Student: The target is a DUF2384 domain-containing protein from a Gammaproteobacteria bacterium: MVFKINKPFESERKISQSVIQVIELLGMYNAELARILGQQCGDIGELTSGQRCIKRGSNAWHQAALFIETYHLLFDYFDADSVAMYHWMRAHNKHLKGTPHLLIVDDNKLQSIHDYLCQLNQQKSQQADR

The starting binder is a nanobody: QVQLQESGGGLVQAGGSLRLSCAASGTISYIRAMGWYRQAPGKEREFVAAITSSRSTDYADSVKGRFTISRDNAKNTVYLQMNSLKPEDTAVYYCAVRAYTSGLTLLQDYWGQGTQVTVSS

Co-folded model of the target and the binder:
Amino acid sequence: MVFKINKPFESERKISQSVIQVIELLGMYNAELARILGQQCGDIGELTSGQRCIKRGSNAWHQAALFIETYHLLFDYFDADSVAMYHWMRAHNKHLKGTPHLLIVDDNKLQSIHDYLCQLNQQKSQQADR
Amino acid sequence: QVQLQESGGGLVQAGGSLRLSCAASGTISYIRAMGWYRQAPGKEREFVAAITSSRSTDYADSVKGRFTISRDNAKNTVYLQMNSLKPEDTAVYYCAVRAYTSGLTLLQDYWGQGTQVTVSS
Repeated sequence: MVFKINKPFESERKISQSVIQVIELLGMYNAELARILGQQCGDIGELTSGQRCIKRGSNAWHQAALFIETYHLLFDYFDADSVAMYHWMRAHNKHLKGTPHLLIVDDNKLQSIHDYLCQLNQQKSQQADR
Repeated sequence: QVQLQESGGGLVQAGGSLRLSCAASGTISYIRAMGWYRQAPGKEREFVAAITSSRSTDYADSVKGRFTISRDNAKNTVYLQMNSLKPEDTAVYYCAVRAYTSGLTLLQDYWGQGTQVTVSS
């Protein structure tokens, strides 16, 4: 049901659980999540254990929400093909001038990847009309 | 900012047909889903139908087999073909769009102002 909202952003626990699941689904490491969220590796250990949740209104909250949405855009674009998603993240992309995985983790380009995937999804949906 | 322009409502006899349209305009990056809700007098707004960017559809049980949702992605427009209309279909019909837009990074829901559908017996 498209508008019956599954809202991972409704609670600190739900967004925290969702971002951990996204890391696992994309085959990424806790250290990489720490860099995305602007946090220490020890803090991520507490997050994955359930001892700590990402606080609403923090930079980590914004980055987590953005990363989860980026995952959903990737999921849409590849029709849930996890192998294609994994490889897209790790292959050089000529339009982005880099590897999406490294651009997100090392270069603080999560917003740029998000916006590019929106563009790709819109183009895909318009081409599907033909 | 997104604007939804609904059209196609009106008065129709029971057993008749209507086709609703809703065009989305504004700073849209990607429309993930479009759909229709309705609200009869004295009732809560209820789901009618939805269609995703990949054209997967979902319908309320009360309208299955009578209503058909479709979309034209090039025009950012969703349609609801309503056949075999009954007096209980009388309601204000609201267009709903779930989309990414410029200036906002997260998925947002947008709602139309509604169009009246009246089915007389």

Where do they meet?

Tutor: Mainly on the target's helices, around Ala65 to Asp76 and Gln111 to Asp129, and on a loop near its N-terminus. The binder uses all three CDR loops and some framework residues, numbered sequentially here rather than by an antibody scheme. Every structure and outcome we discuss is computed, not measured.

Student: What's the predicted verdict on changing the binder's arginine 55 to leucine?

Tutor: Unfavorable: much weaker predicted binding, so Arg55 stays. This CDR2 residue lies against the target's Asp129 and forms a salt bridge with it. Leucine cannot pair with that charge, which may be why the variant has no reliable pose.

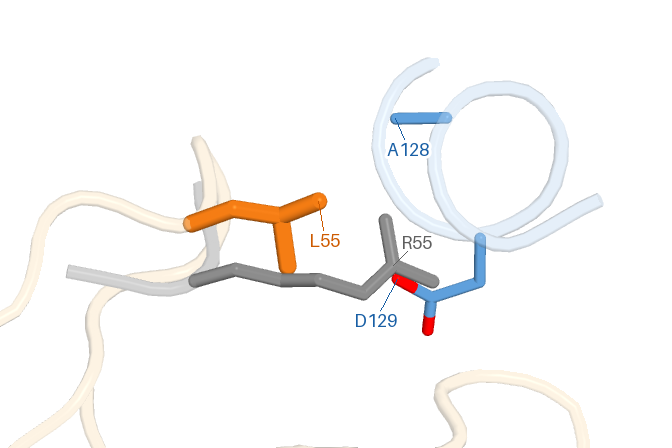
Arginine 55 to leucine near the target's Ala128 and Asp129, with the old side chain gray, the new one orange and target residues blue. Throughout, dashed lines are the polar contacts of just the one model drawn; a bond that most other predictions lack is treated as absent in the text.

Student: Is the serine 102 to proline variant a stronger or weaker binder?

Tutor: Stronger, by prediction, and it becomes the best design so far. Neither residue at this CDR3 position keeps a steady hold on the target, and the binder's Thr105 stops packing against the target's Gln111, so contacts don't explain the gain. Proline restricts the backbone and may steady the loop.

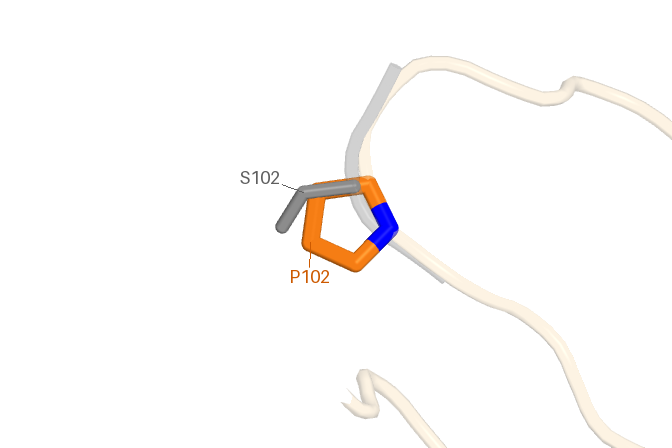
Serine 102 to proline, with no target residue close enough to be drawn.

Student: Does arginine 32 to asparagine make it a weaker binder?

Tutor: Not weaker; it is predicted to be stronger, and we carry it forward. In CDR1, Arg32 lies against the target's Val2 and His72 and forms a salt bridge with Asp76, whereas asparagine only grazes Ile5 and Asp76. The binder's Tyr30 loses its hydrogen bond to Asp76, and its Asp58 leaves the target's Met1. Meanwhile, the binder's Tyr100 trades a hydrogen bond to the target's Glu69 for bonds to Gln111 and Asp115. That rearrangement may outweigh the losses.

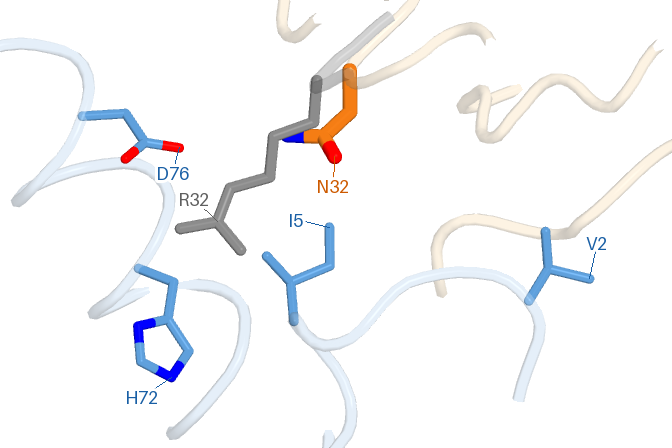
Arginine 32 to asparagine near the target's Val2, Ile5, His72 and Asp76.

Student: Do asparagine 32 to leucine and leucine 106 to threonine together make a better or a worse binder?

Tutor: A far worse one in the prediction, so neither is kept. No dependable pose emerges. Leu106, in CDR3, normally rests on the target's Ala65, Leu66 and Glu69, and threonine offers less nonpolar surface. Leucine at 32 also puts a greasy group near the target's charged Asp76. Either change could be responsible.

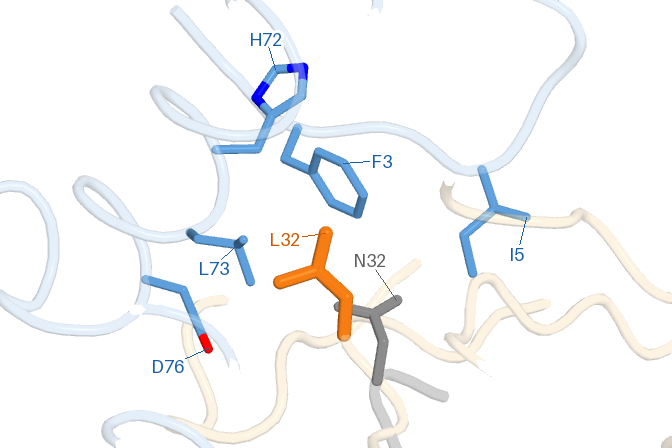
Asparagine 32 to leucine near the target's Phe3, Ile5, His72, Leu73 and Asp76.

Student: Does tyrosine 30 to leucine, with tyrosine 100 to asparagine, strengthen or weaken the complex?

Tutor: It weakens the modelled complex, and both tyrosines stay. Leu30 keeps the target's Cys118, Asn121 and Gln122 but no longer reaches Leu73. Asn100 keeps only Cys118, giving up packing on His114 and Asp115 and both hydrogen bonds. The binder's Thr105 picks up the target's His62, apparently too little to compensate for two smaller side chains.

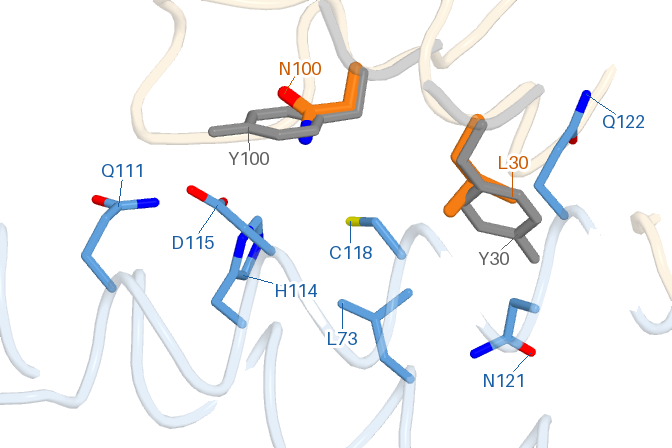
Tyrosine 30 to leucine and tyrosine 100 to asparagine near the target's Leu73, Gln111, His114, Asp115, Cys118, Asn121 and Gln122.

Student: Is tyrosine 30 to isoleucine a neutral change for binding?

Tutor: No, it's predicted to be highly detrimental, and it is dropped. Tyr30 bridges the target's Leu73 and the helix carrying Cys118, Asn121 and Gln122. Shorter, branched isoleucine may not span that space, though without a trustworthy pose this is only inference.

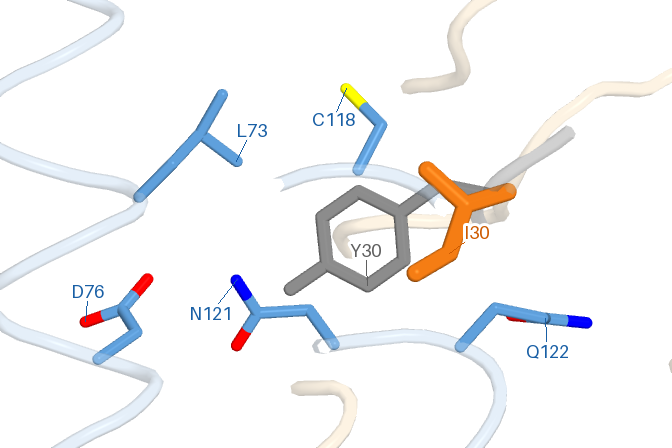
Tyrosine 30 to isoleucine, laid onto the earlier design's pose, near the target's Leu73, Asp76, Cys118, Asn121 and Gln122.

Student: What's the verdict on aspartate 109 to leucine?

Tutor: Very unfavorable: predicted binding is much weaker, so we leave it behind. In CDR3, Asp109 only brushes the target's Phe3, while leucine packs against it. The binder's Asn32 also gains a hydrogen bond to the target's Asp76, but Tyr100 loses its bond to the target's Gln111. These shifts don't readily explain so large a drop.

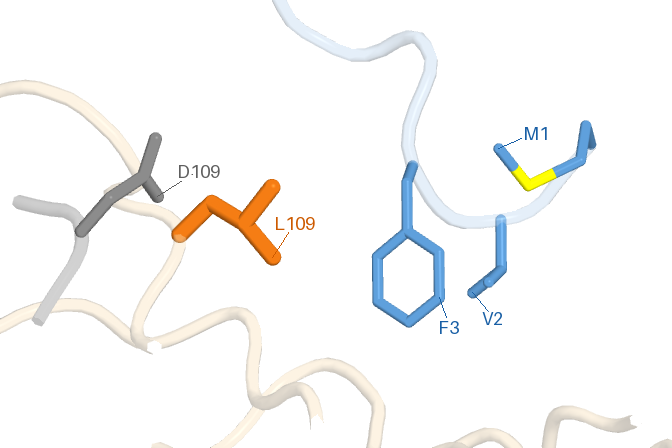
Aspartate 109 to leucine near the target's Met1, Val2 and Phe3.

Student: Is leucine 104 to serine stronger or weaker than the best design so far?

Tutor: Much weaker, as modelled, so Leu104 stays. It hardly meets the target's Gln111, and serine just skims Gln111 and His114. However, the binder's Tyr100 abandons the target's Gln111 and Asp115 for Glu69 and Leu73, while Asn32 bonds to the target's Asp76. Leu104 may support the shape of CDR3 and so position Tyr100.

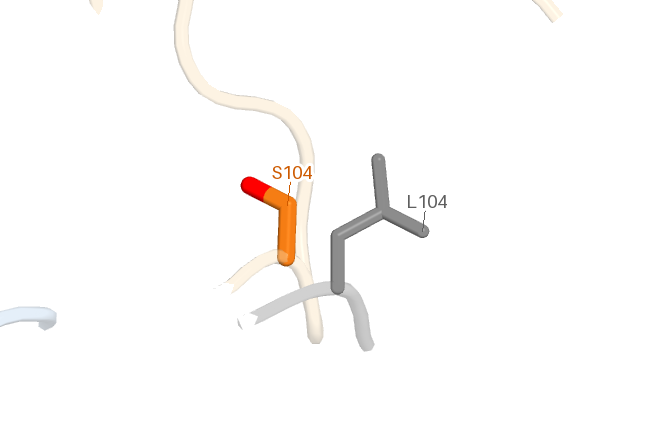
Leucine 104 to serine, with no target residue near enough to be drawn.

Student: Does leucine 106 to tyrosine weaken binding?

Tutor: Yes, it is predicted to bind far more weakly and is discarded. Tyrosine keeps the target's Ala65 and Glu69, loses Leu66, reaches Pro8 and Phe9, and hydrogen-bonds to Trp61. The binder's Ser29, Asn73 and Asn76 gain contacts too, but its Tyr100 loses both hydrogen bonds. The larger ring seems to shift the binder, so more contacts need not mean a better fit.

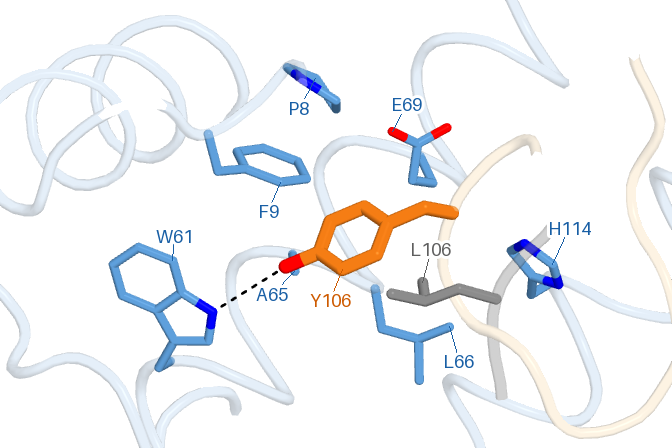
Leucine 106 to tyrosine near the target's Pro8, Phe9, Trp61, Ala65, Leu66, Glu69 and His114.

Student: Do threonine 105 to arginine and leucine 106 to threonine give a better or a worse binder?

Tutor: A much worse predicted binder, with no convincing pose, so both are dropped. Thr105's backbone normally hydrogen-bonds to the target's Gln111, and a bulky arginine could disturb that. Thr106 could weaken the packing around the target's Leu66. It appears in two unsuccessful pairs but never alone, so the blame stays uncertain.

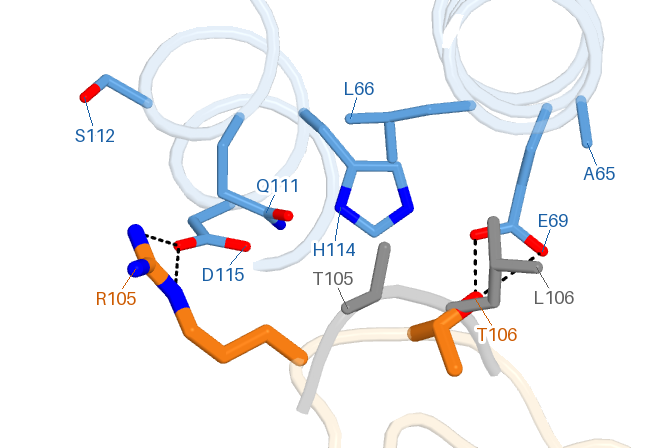
Threonine 105 to arginine and leucine 106 to threonine near the target's Ala65, Leu66, Glu69, Gln111, Ser112, His114 and Asp115.

Student: Does tyrosine 100 to phenylalanine strengthen or weaken the complex?

Tutor: It greatly weakens the predicted complex, leaving no reliable pose, and Tyr100 stays. Only the hydroxyl is removed, which points to its hydrogen bonds with the target's Gln111 and Asp115. Still, the Asn100 variant holds a pose without them, so part of the cost may come from placing a wholly nonpolar ring against polar partners.

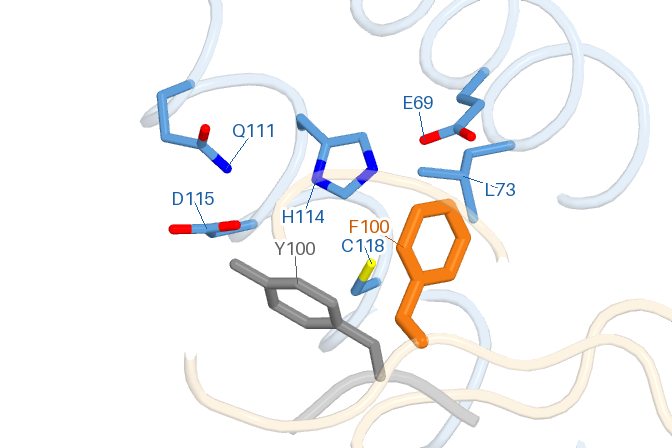
Tyrosine 100 to phenylalanine near the target's Glu69, Leu73, Gln111, His114, Asp115 and Cys118.

Student: Is leucine 107 to methionine, with aspartate 109 to tyrosine, neutral for binding?

Tutor: No, it's predicted to be beneficial, and both enter the best design so far. Met107 keeps leucine's packing and backbone hydrogen bond with the target's Glu69 and also reaches Leu73. Tyr109 settles against the target's Ile5, where aspartate only brushed Phe3, while the binder's Ala96 lets go of Phe3. The added nonpolar packing plausibly helps, but neither change can be credited alone. Leucine's result at 109 shows that hydrophobicity there isn't enough.

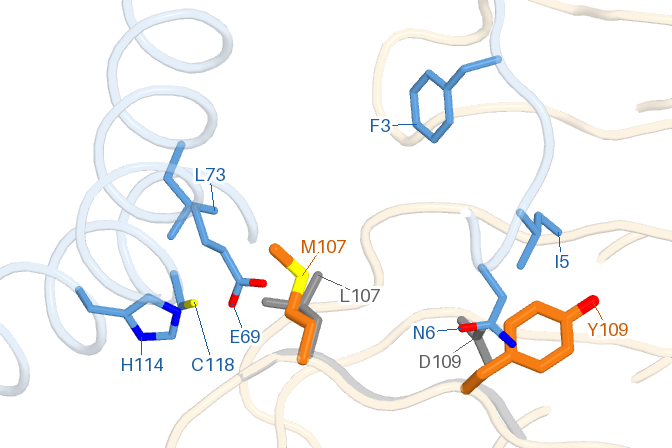
Leucine 107 to methionine and aspartate 109 to tyrosine near the target's Phe3, Ile5, Asn6, Glu69, Leu73, His114 and Cys118.

Student: What's the verdict on tyrosine 30 to histidine?

Tutor: Unfavorable: far weaker predicted binding, and it isn't kept. There is no dependable pose to inspect. Histidine's smaller, more polar ring may poorly replace tyrosine's packing on the target's Leu73, Cys118, Asn121 and Gln122.

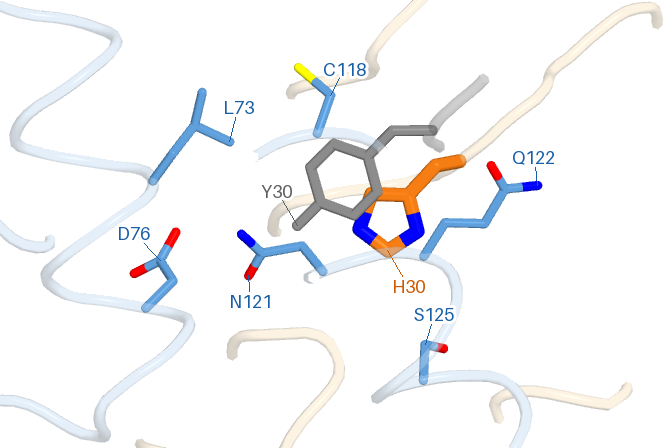
Tyrosine 30 to histidine near the target's Leu73, Asp76, Cys118, Asn121, Gln122 and Ser125.

Student: Is the variant with tyrosine 30 to phenylalanine and threonine 105 to serine stronger or weaker?

Tutor: Much weaker, by prediction, so neither carries forward. Phe30 keeps the target's Asn121 and Gln122 but loses Leu73 and Cys118. Ser105 gives up the target's Leu66 and adds hydrogen bonds to His62 and Gln111, and the binder's Leu106 also meets His62. Elsewhere, the binder's Ile31 and Tyr100 lose their bonds to the target's Gln122 and Gln111, respectively. Both loops seem to shift, and either change could cause that.

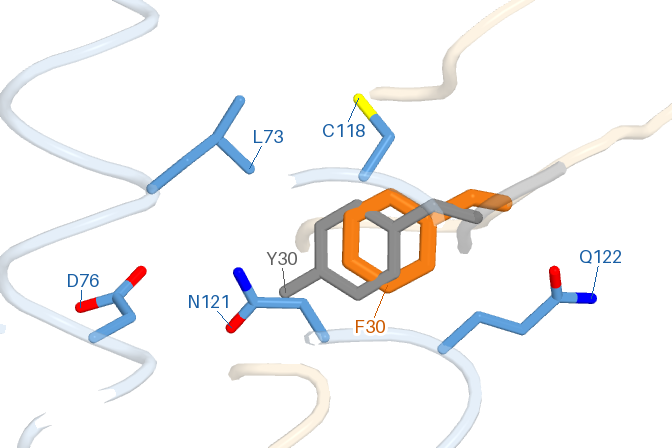
Tyrosine 30 to phenylalanine near the target's Leu73, Asp76, Cys118, Asn121 and Gln122.

Student: Does asparagine 32 to methionine make a weaker binder?

Tutor: Yes, a far weaker one in the model, so Asn32 stays. Asparagine scarcely contacts the target's Asp76, while methionine packs on Leu73. The binder's Asn73 and Tyr109 gain contacts, but the same Ile31 and Tyr100 hydrogen bonds go, as does Thr105's packing on the target's Leu66. A nonpolar side chain here may pull the loops out of position.

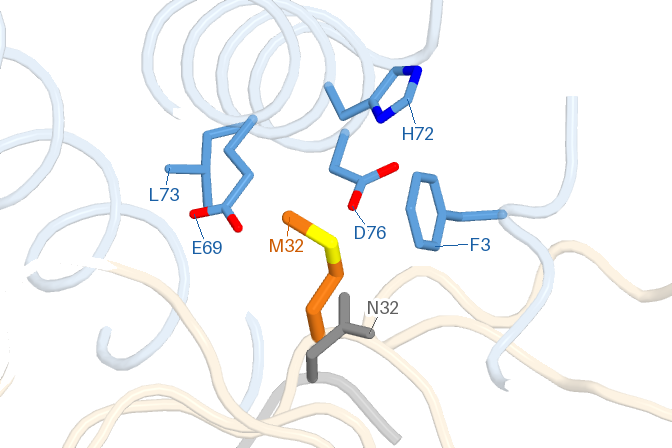
Asparagine 32 to methionine near the target's Phe3, Glu69, His72, Leu73 and Asp76.

Student: Which design is best overall?

Tutor: The one combining arginine 32 to asparagine, serine 102 to proline, leucine 107 to methionine and aspartate 109 to tyrosine. Its interface is confidently modelled, and it is predicted to bind far better than the start.

Its sequence is: QVQLQESGGGLVQAGGSLRLSCAASGTISYINAMGWYRQAPGKEREFVAAITSSRSTDYADSVKGRFTISRDNAKNTVYLQMNSLKPEDTAVYYCAVRAYTPGLTLMQYYWGQGTQVTVSS

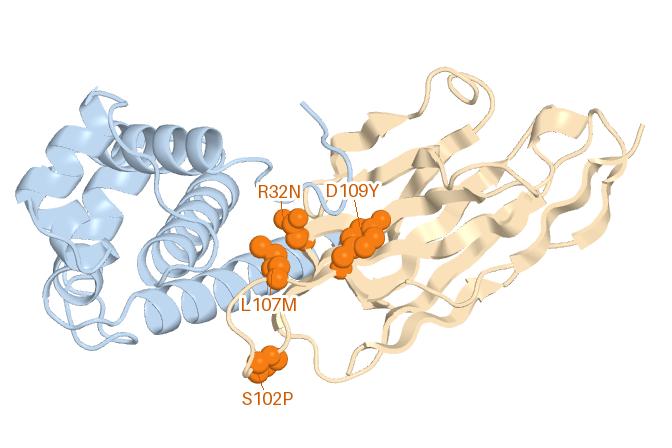
The final complex, with the target pale blue, the binder pale orange and side chains that differ from the start as orange spheres.

Student: So what does this target want from a binder?

Tutor: The predictions favor tyrosine at binder position 30, spanning the target's Leu73 and Cys118, and at 100, hydrogen-bonding to the target's Gln111 and Asp115. They favor arginine at 55 against the target's Asp129 and a medium-sized nonpolar leucine at 106 against its Ala65 and Leu66. Met107 and Tyr109 do well as a pair, covering the target's Leu73 and Ile5. Small, polar Asn32 is preferred, as are Pro102 and Leu104, which may shape CDR3.

They argue against replacing either tyrosine at 30 or 100, removing the charge at 55, or using nonpolar residues at 32, serine at 104, a bulky ring at 106 or leucine at 109. Above all, they disfavor new contacts that come at the expense of Tyr100's bonds to Gln111 and Asp115.